# A minibinder against a C39-like peptidase domain, residue by residue

The target is a Peptidase C39-like domain-containing protein from Lachnospiraceae, and the sequence shown may be only one domain of it. C39 peptidases are cysteine proteases, best known for trimming leader peptides from bacterial peptides during export.

Target sequence: MASYGCGPTALAIAVASLTGQNITPADTAAWSYANGYYSPGRGSVHALIPRGAEGYGLKAEKLTPLTPDSFRMALSADKLLILLMGPGDFTDSGHFIVAYGYDDSGNILIADPASQERSSSAWPADTLITQLSRSARDGGPVWVLSKP

The binder is an 82-residue minibinder that meets the target with a loop near its start and two helices.

Starting binder: QRKREEDEEEFEFEAAEGSESSERLYKLALRWAREFRKYAREYRKAKKNGSSKKEIRRIRRKLIKAALAWYYYWTAFMDLKR

Computed backbone of the complex, before any changes:
Amino acid sequence: MASYGCGPTALAIAVASLTGQNITPADTAAWSYANGYYSPGRGSVHALIPRGAEGYGLKAEKLTPLTPDSFRMALSADKLLILLMGPGDFTDSGHFIVAYGYDDSGNILIADPASQERSSSAWPADTLITQLSRSARDGGPVWVLSKP
Amino acid sequence: QRKREEDEEEFEFEAAEGSESSERLYKLALRWAREFRKYAREYRKAKKNGSSKKEIRRIRRKLIKAALAWYYYWTAFMDLKR
Repeated sequence: MASYGCGPTALAIAVASLTGQNITPADTAAWSYANGYYSPGRGSVHALIPRGAEGYGLKAEKLTPLTPDSFRMALSADKLLILLMGPGDFTDSGHFIVAYGYDDSGNILIADPASQERSSSAWPADTLITQLSRSARDGGPVWVLSKP
Repeated sequence: QRKREEDEEEFEFEAAEGSESSERLYKLALRWAREFRKYAREYRKAKKNGSSKKEIRRIRRKLIKAALAWYYYWTAFMDLKR
């Protein structure tokens, strides 16, 4: 339940932030549904992220290596990260969030569609990395989104 | 220094109560989708105009707030539709 709609919402945040396109989470949800990447009540397939990014004129690449430095390097380069979280502080199963920056202490700024509280805190990169999904497909669990 | 509440808005929003219908929840989701669109446009302008880091952060938090509100009402709407 907590996961449905989070994929399209994460994508909308990334597209709006990187391109300023006139799009909303409602648009990405409808697009994702129409293309078979999202089903209300079931959530989003992982292919939503790379295929949705391409559909909105963005590039999506798997982040490697998964380290605090690689997170901050991407974020310093005007890129965003979409993370598929596994069991931990964010979810019991699977959940998409966005990383969009870091603070002066190097902690990661995130947008979690399901939690205002978690979105109000900065998170150590190692904490996020430890809690990533171990079953991510299609270039996850961390996709780097950027303009081509 | 005096607190500037508008510049450091919380992510909170007040959920609709009472006799919410699926129609009202859908309209609230659409309202927050429009708010999202507004702040996405402001964010782009602020980045292009070289606005301060504080101003860019302020607008981004509003964009995220709108996304969270949309998610809340959309999922509530979907729960009624099963």

The site mixes nonpolar target residues, such as A12, I13, A16, I23, P25, A26 and P113, with polar ones such as S17, N22, T24 and Y100, plus the acidic D78. In the starting model, binder F36 on helix 1 packs against A12, I13, A16, I23, T24 and P25. On helix 2, binder Y71 hydrogen-bonds to the backbone of A2 and packs against G5, C6, P113 and A114, while L68 rests on P113 and W70 on P25 and A26. Binder K47 forms a salt bridge with D78, and the backbone of F11 hydrogen-bonds to Q116.

All structures and binding changes described here are a computational model's predictions; none has been observed in an experiment.

Variant 1. The substitutions are F36Y/L68F. F36 is the broadly packed aromatic on helix 1, and L68 sits on target P113. Applied to this binder, F36Y/L68F is predicted to be detrimental to binding the target. The model does not settle on a way for this variant to dock, so it offers no reliable new contacts. Y36 adds a polar hydroxyl among mostly nonpolar neighbors, which may hurt, but the two effects cannot be separated here. The incumbent stays.

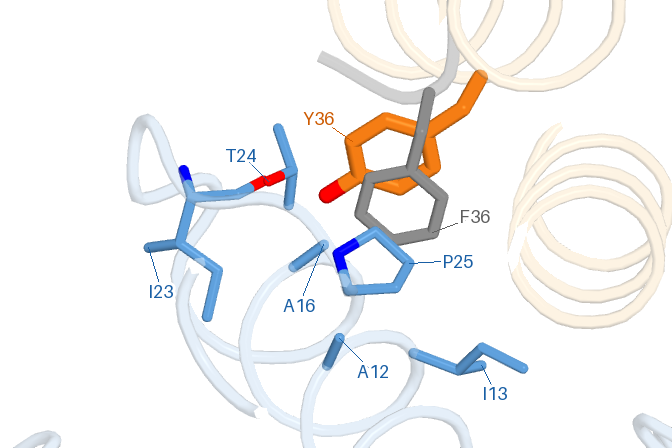
F36Y in the variant, laid onto the earlier design's pose, with the old side chain in gray, the new one in orange and target residues A12, I13, A16, I23, T24 and P25 in blue. In every panel, a dashed line is a polar contact in that particular model; the discussion ignores those that don't recur across predictions.

Variant 2. F36M replaces the same aromatic, with its six target neighbors, by a flexible nonpolar chain. F36M probably makes no difference to predicted binding. M36 only grazes A16 and I23, and the binder shifts on the target. Binder A40 now packs on G20, and R57 takes up a salt bridge with D78 as K47 loses its own. These new contacts may offset the thinner packing at 36. The incumbent stays.

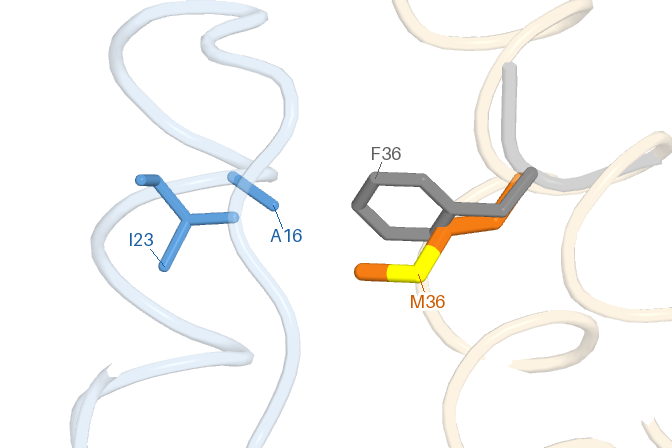
F36M, with the old binder laid onto the new pose, beside target residues A16 and I23.

Variant 3. A40V enlarges a small helix 1 residue that lightly brushes target A16. Tried A40V; binding to the target holds steady, per model. V40 packs on G20, and binder R61 gains contact with Y100. Against that, F36 loses I23, R60 loses Y100 and K47 loses its salt bridge with D78. The added nonpolar bulk seems to be paid for elsewhere. The incumbent stays.

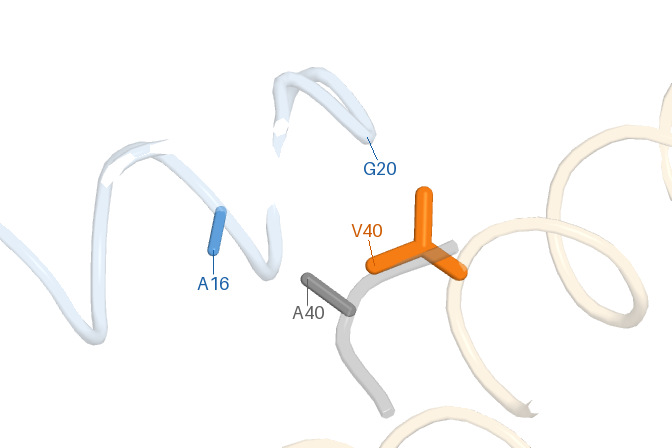
A40V, beside target residues A16 and G20.

Variant 4. F36P puts a proline in place of the aromatic that touches A12, I13, A16, I23, T24 and P25. Applied to this binder, F36P is predicted to be detrimental to binding the target. No dependable docked arrangement emerges. Proline is smaller than phenylalanine and often fits poorly within a helix, so both the packing and the helix may suffer. The incumbent stays.

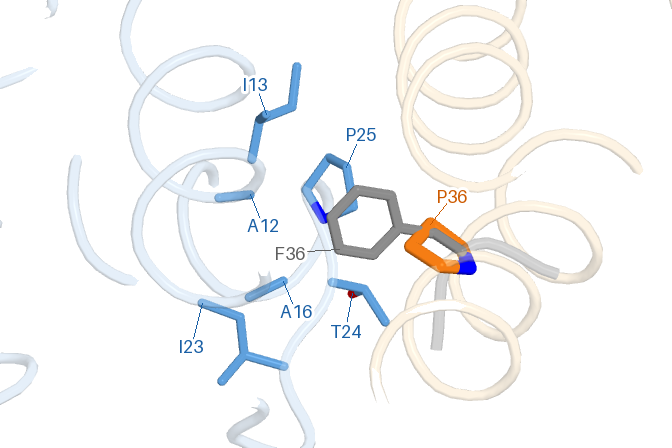
F36P in the variant, laid onto the earlier design's pose, beside target residues A12, I13, A16, I23, T24 and P25.

Variant 5. Three substitutions arrive together: A33L/Y43L/W74S. A33 lightly touches target T24, Y43 packs on S17, and W74 has no lasting contact with the target. A33L/Y43L/W74S is predicted to improve binding. L33 now packs on T24 and A26, and L43 keeps its place on S17, while S74 remains out of contact. The salt bridge from K47 to D78 and the hydrogen bond from Y71 to the A2 backbone both disappear. The extra nonpolar contact from L33 is a plausible contributor, but nothing isolates it. All three substitutions are carried forward in the new incumbent.

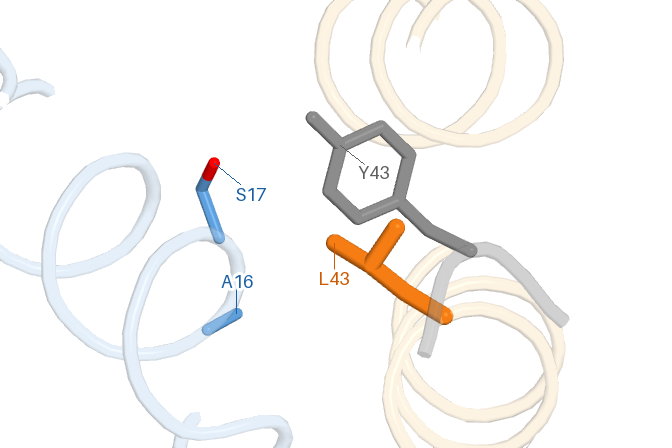
Y43L, beside target residues A16 and S17.

Variant 6. Y73F removes a hydroxyl from a helix 2 residue that makes no lasting contact with the target. Tried Y73F; binding to the target holds steady, per model. F73 stays out of contact too, which fits the lack of change. The incumbent stays.

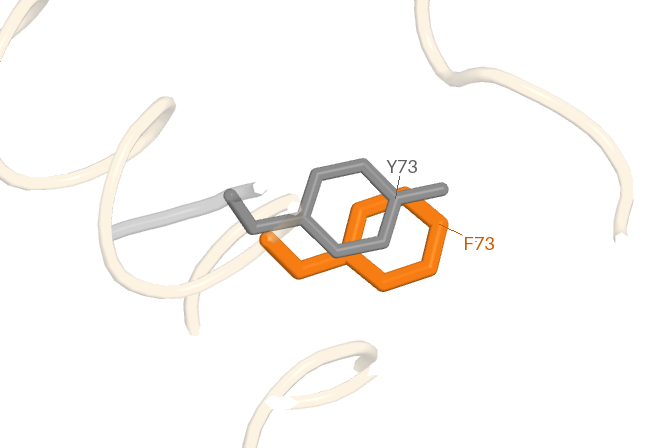
Y73F, with no target residue close enough to be drawn.

Variant 7. L68S swaps the leucine resting on target P113 for a small polar residue. Applied to this binder, L68S is predicted to be neutral for binding the target. S68 makes only faint contact with I13, A111, D112, Q116 and S119. Binder I64 gains packing on target S17 and L80, while W70 loses A26 and K47 comes near the like-charged target K147. The gains from I64 may make up for the lost leucine packing. The incumbent stays.

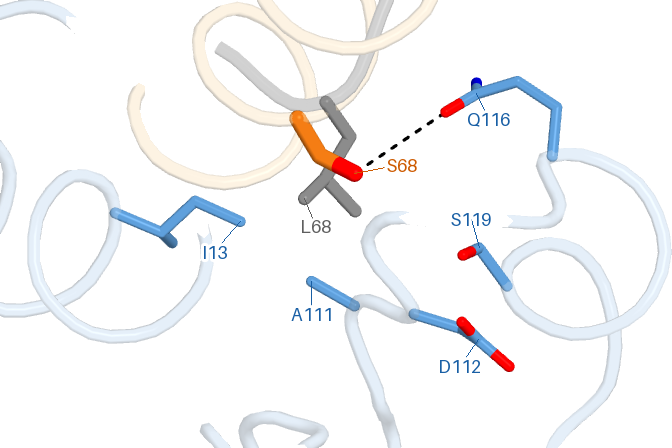
L68S, with the old binder laid onto the new pose, beside target residues I13, A111, D112, Q116 and S119.

Variant 8. L68F tests a larger, aromatic side chain at the same spot on P113, this time alone. L68F probably impairs binding, as modelled. F68 does reach more of the target, packing on P113, S115 and Q116. However, binder L63 loses A16, and Y71 loses both Y4 and P113. The likely problem is size, with the ring gaining contacts at its neighbors' expense. The incumbent stays.

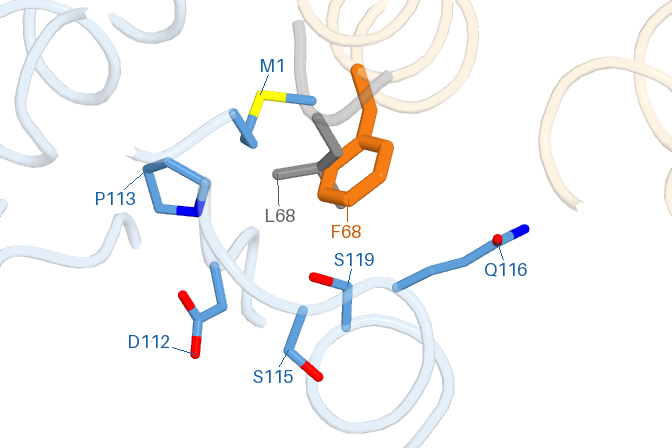
L68F, beside target residues M1, D112, P113, S115, Q116 and S119.

Variant 9. A40I enlarges the helix 1 alanine that brushes target A16, G20, Q21 and N22. Tried A40I; binding to the target holds steady, per model. I40 packs on Q21 and N22, I64 picks up S17, and W70 trades A26 for T24. Since Q21 and N22 are polar, a greasy side chain may gain little from them. The incumbent stays.

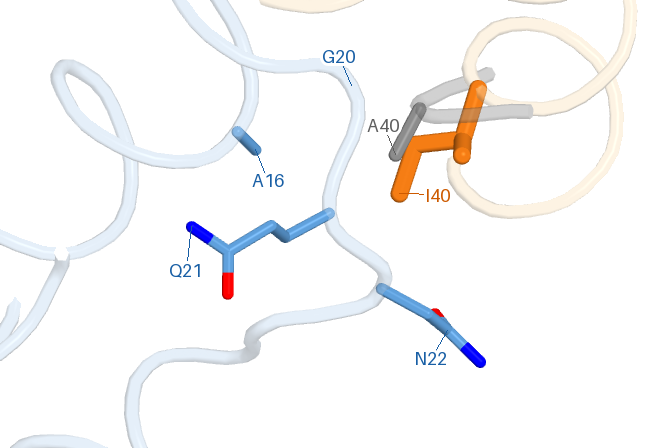
A40I, beside target residues A16, G20, Q21 and N22.

Variant 10. L68R places a long, positively charged chain where leucine packs on P113. Applied to this binder, L68R is predicted to be strongly detrimental to binding the target. R68 packs on D112, Q116 and S119, and the contact with P113 is gone. Even with acidic D112 close by, a chain this long and charged probably suits the spot poorly. The incumbent stays.

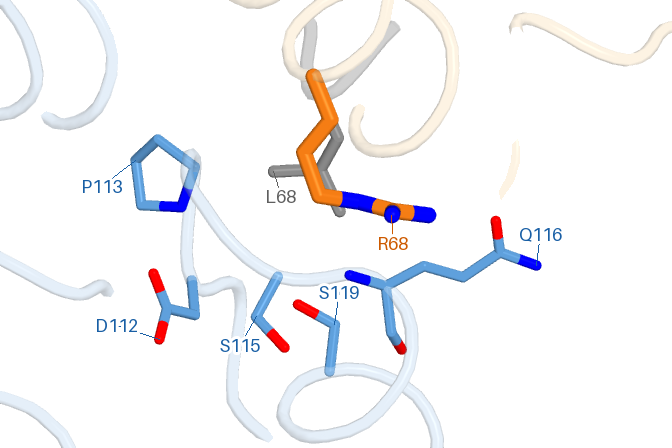
L68R, beside target residues D112, P113, S115, Q116 and S119.

Variant 11. L30E exchanges a greasy helix 1 residue, which has no lasting contact with the target, for an acidic one. L30E is predicted to improve binding. E30 does not touch the target either, and the one contact change is that Y71 loses its packing on Y4. The contacts therefore do not explain the gain. L30E is carried forward in the new incumbent.

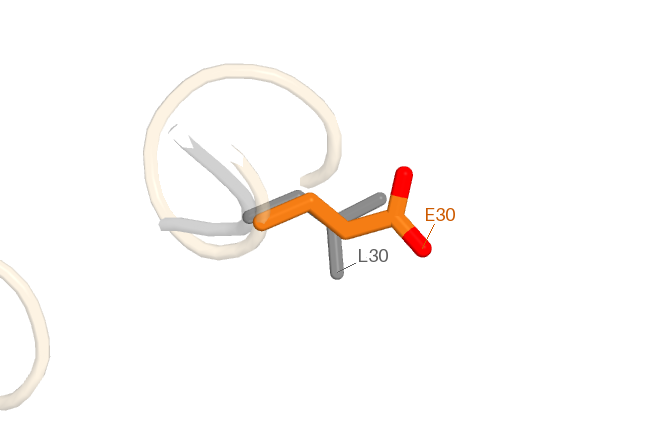
L30E, with no target residue close enough to be drawn.

Variant 12. L43F returns an aromatic ring to the position where L43 packs on target S17. Tried L43F; binding to the target drops, per model. F43 still packs on S17, but the binder shifts. K47 loses its hydrogen bond to the S17 backbone, R60 loses Y100, and I64 loses A111, although L68 gains A111. The bulkier ring may be what disturbs these neighbors. The incumbent stays.

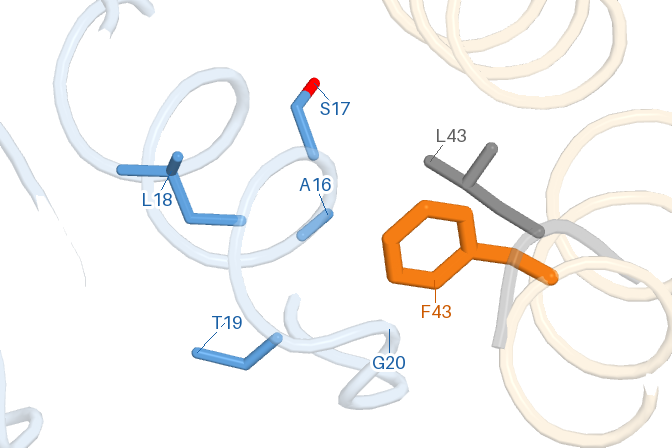
L43F, beside target residues A16, S17, L18, T19 and G20.

Variant 13. K65R/M78E changes two helix 2 positions. K65 has no lasting contact with the target, and M78 only brushes M1. Applied to this binder, K65R/M78E is predicted to be beneficial for binding the target. Neither R65 nor E78 makes a lasting contact, so the interface does not explain the gain, and the two effects cannot be told apart. Both are carried forward in the new incumbent.

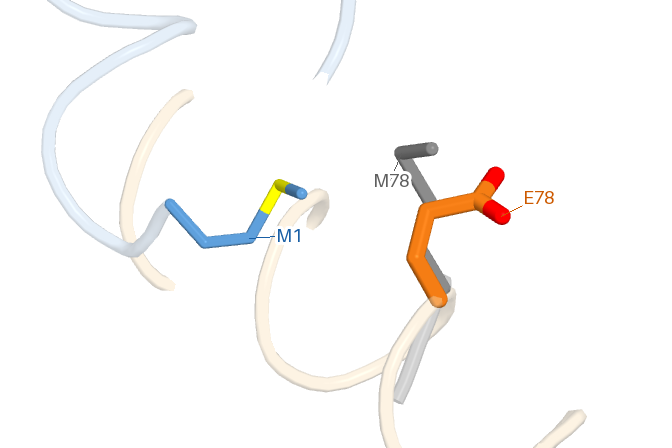
M78E, beside target residue M1.

Variant 14. R37P introduces a proline next to F36, at a helix 1 position that packs on target N22 and T24. R37P is predicted to improve binding. P37 keeps both contacts. Nearby, F36 gains I23 and A40 gains A16 and G20, while the backbones of E12 and F13 lose hydrogen bonds to Q116 and K47 loses one to the L18 backbone. The added packing by F36 and A40 may account for the gain. R37P is carried forward in the new incumbent.

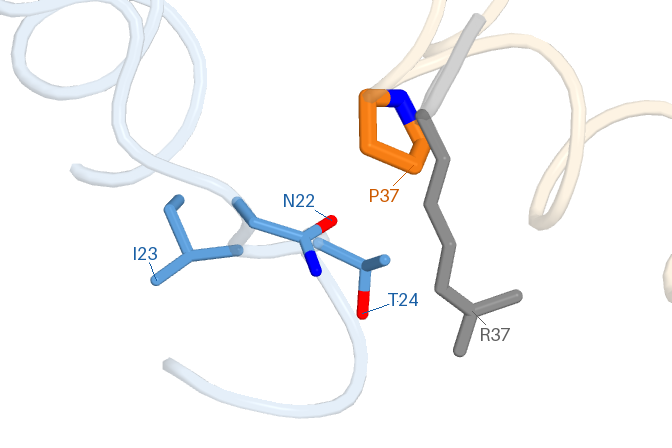
R37P, beside target residues N22, I23 and T24.

Variant 15. The substitutions are Y71V/Y73F. Y71 hydrogen-bonds to the A2 backbone and packs on A2, G5, T9, P113 and A114, while Y73 has no lasting contact. Tried Y71V/Y73F; binding to the target drops sharply, per model. V71 keeps only T9, F36 loses A12 and I13, and P37 loses T24. New salt bridges from K47 and R60 to D78 do not compensate. Y73F alone made no difference in an earlier incumbent, so suspicion falls on Y71V, which gives up both the ring and the hydrogen bond. The incumbent stays.

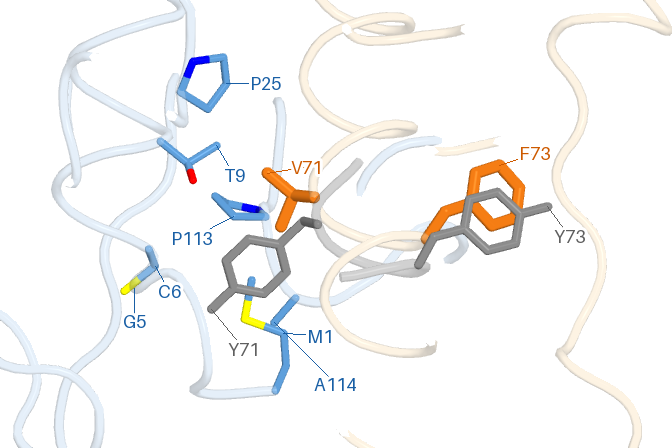
Y71V/Y73F, beside target residues M1, G5, C6, T9, P25, P113 and A114.

Variant 16. F36K/P37M/Y71V changes three contact residues: F36 with its six neighbors, P37 on N22 and T24, and Y71 with its A2 hydrogen bond and broad packing. Applied to this binder, F36K/P37M/Y71V is predicted to be detrimental to binding the target. K36 merely skims A16, N22 and I23, M37 skims N22, and V71 holds only T9. The binder shifts, and new hydrogen bonds from K47 and R60 to the backbones of L18 and S17 do not make up the difference. Lost packing is the likely theme, though the shares are unknown. The incumbent stays.

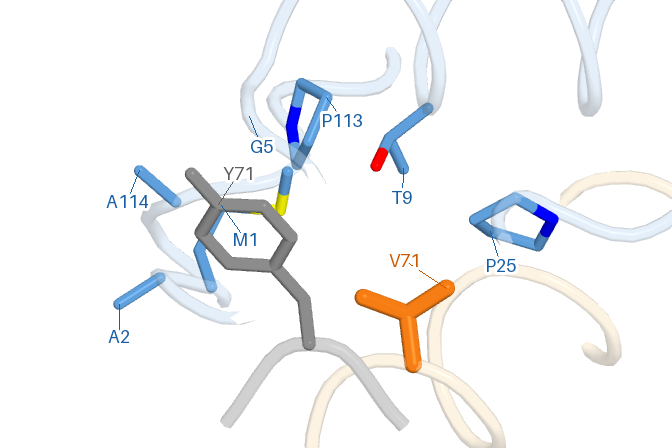
Y71V, beside target residues M1, A2, G5, T9, P25, P113 and A114.

The best design overall is therefore the incumbent from variant 14, carrying L30E, A33L, R37P, Y43L, K65R, W74S and M78E. It is predicted to bind far better than the starting design, and the model is confident of its interface.

Final binder: QRKREEDEEEFEFEAAEGSESSERLYKLAERWLREFPKYARELRKAKKNGSSKKEIRRIRRKLIRAALAWYYYSTAFEDLKR

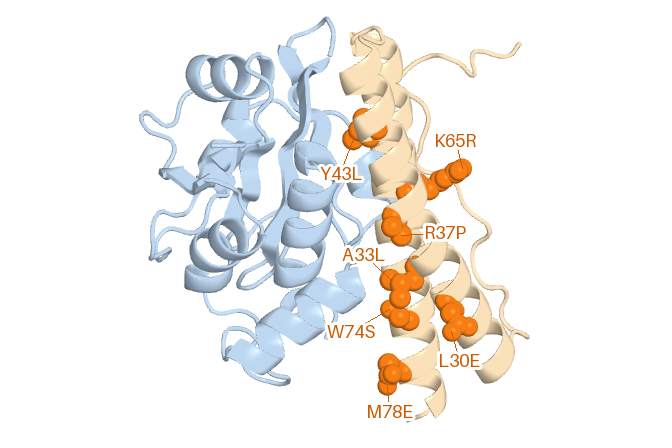
The whole final complex, with the target in pale blue, the binder in pale orange and the side chains that differ from the start as orange spheres.

What does this target want from a binder? The predictions favor a large nonpolar side chain at 36, over A12, I13, A16, I23 and P25. Phenylalanine sits there in the best design, methionine is tolerated, and proline is not. Tyrosine and lysine appear only in losing combinations, so their own effects stay uncertain. At 71, the predictions favor tyrosine, which pairs a broad ring with a hydrogen bond to the A2 backbone; valine falls short in both combinations that include it.

Position 68, by P113, suits a modest uncharged side chain: leucine or serine, rather than bulky phenylalanine or, worse, charged arginine. Position 43, on S17, favors leucine over phenylalanine, while 40 accepts alanine, valine or isoleucine with little change. Leucine at 33 and proline at 37 both sit in the best design, though only the proline was tested alone.

The salt bridge between K47 and D78 comes and goes without tracking predicted binding, so it is a weak guide. Residues away from the target still matter: L30E helps in the model without touching it, for reasons the contacts do not reveal. The main things to avoid, on these predictions, are charge or excess bulk beside P113, and trading away the broad packing of F36 and Y71.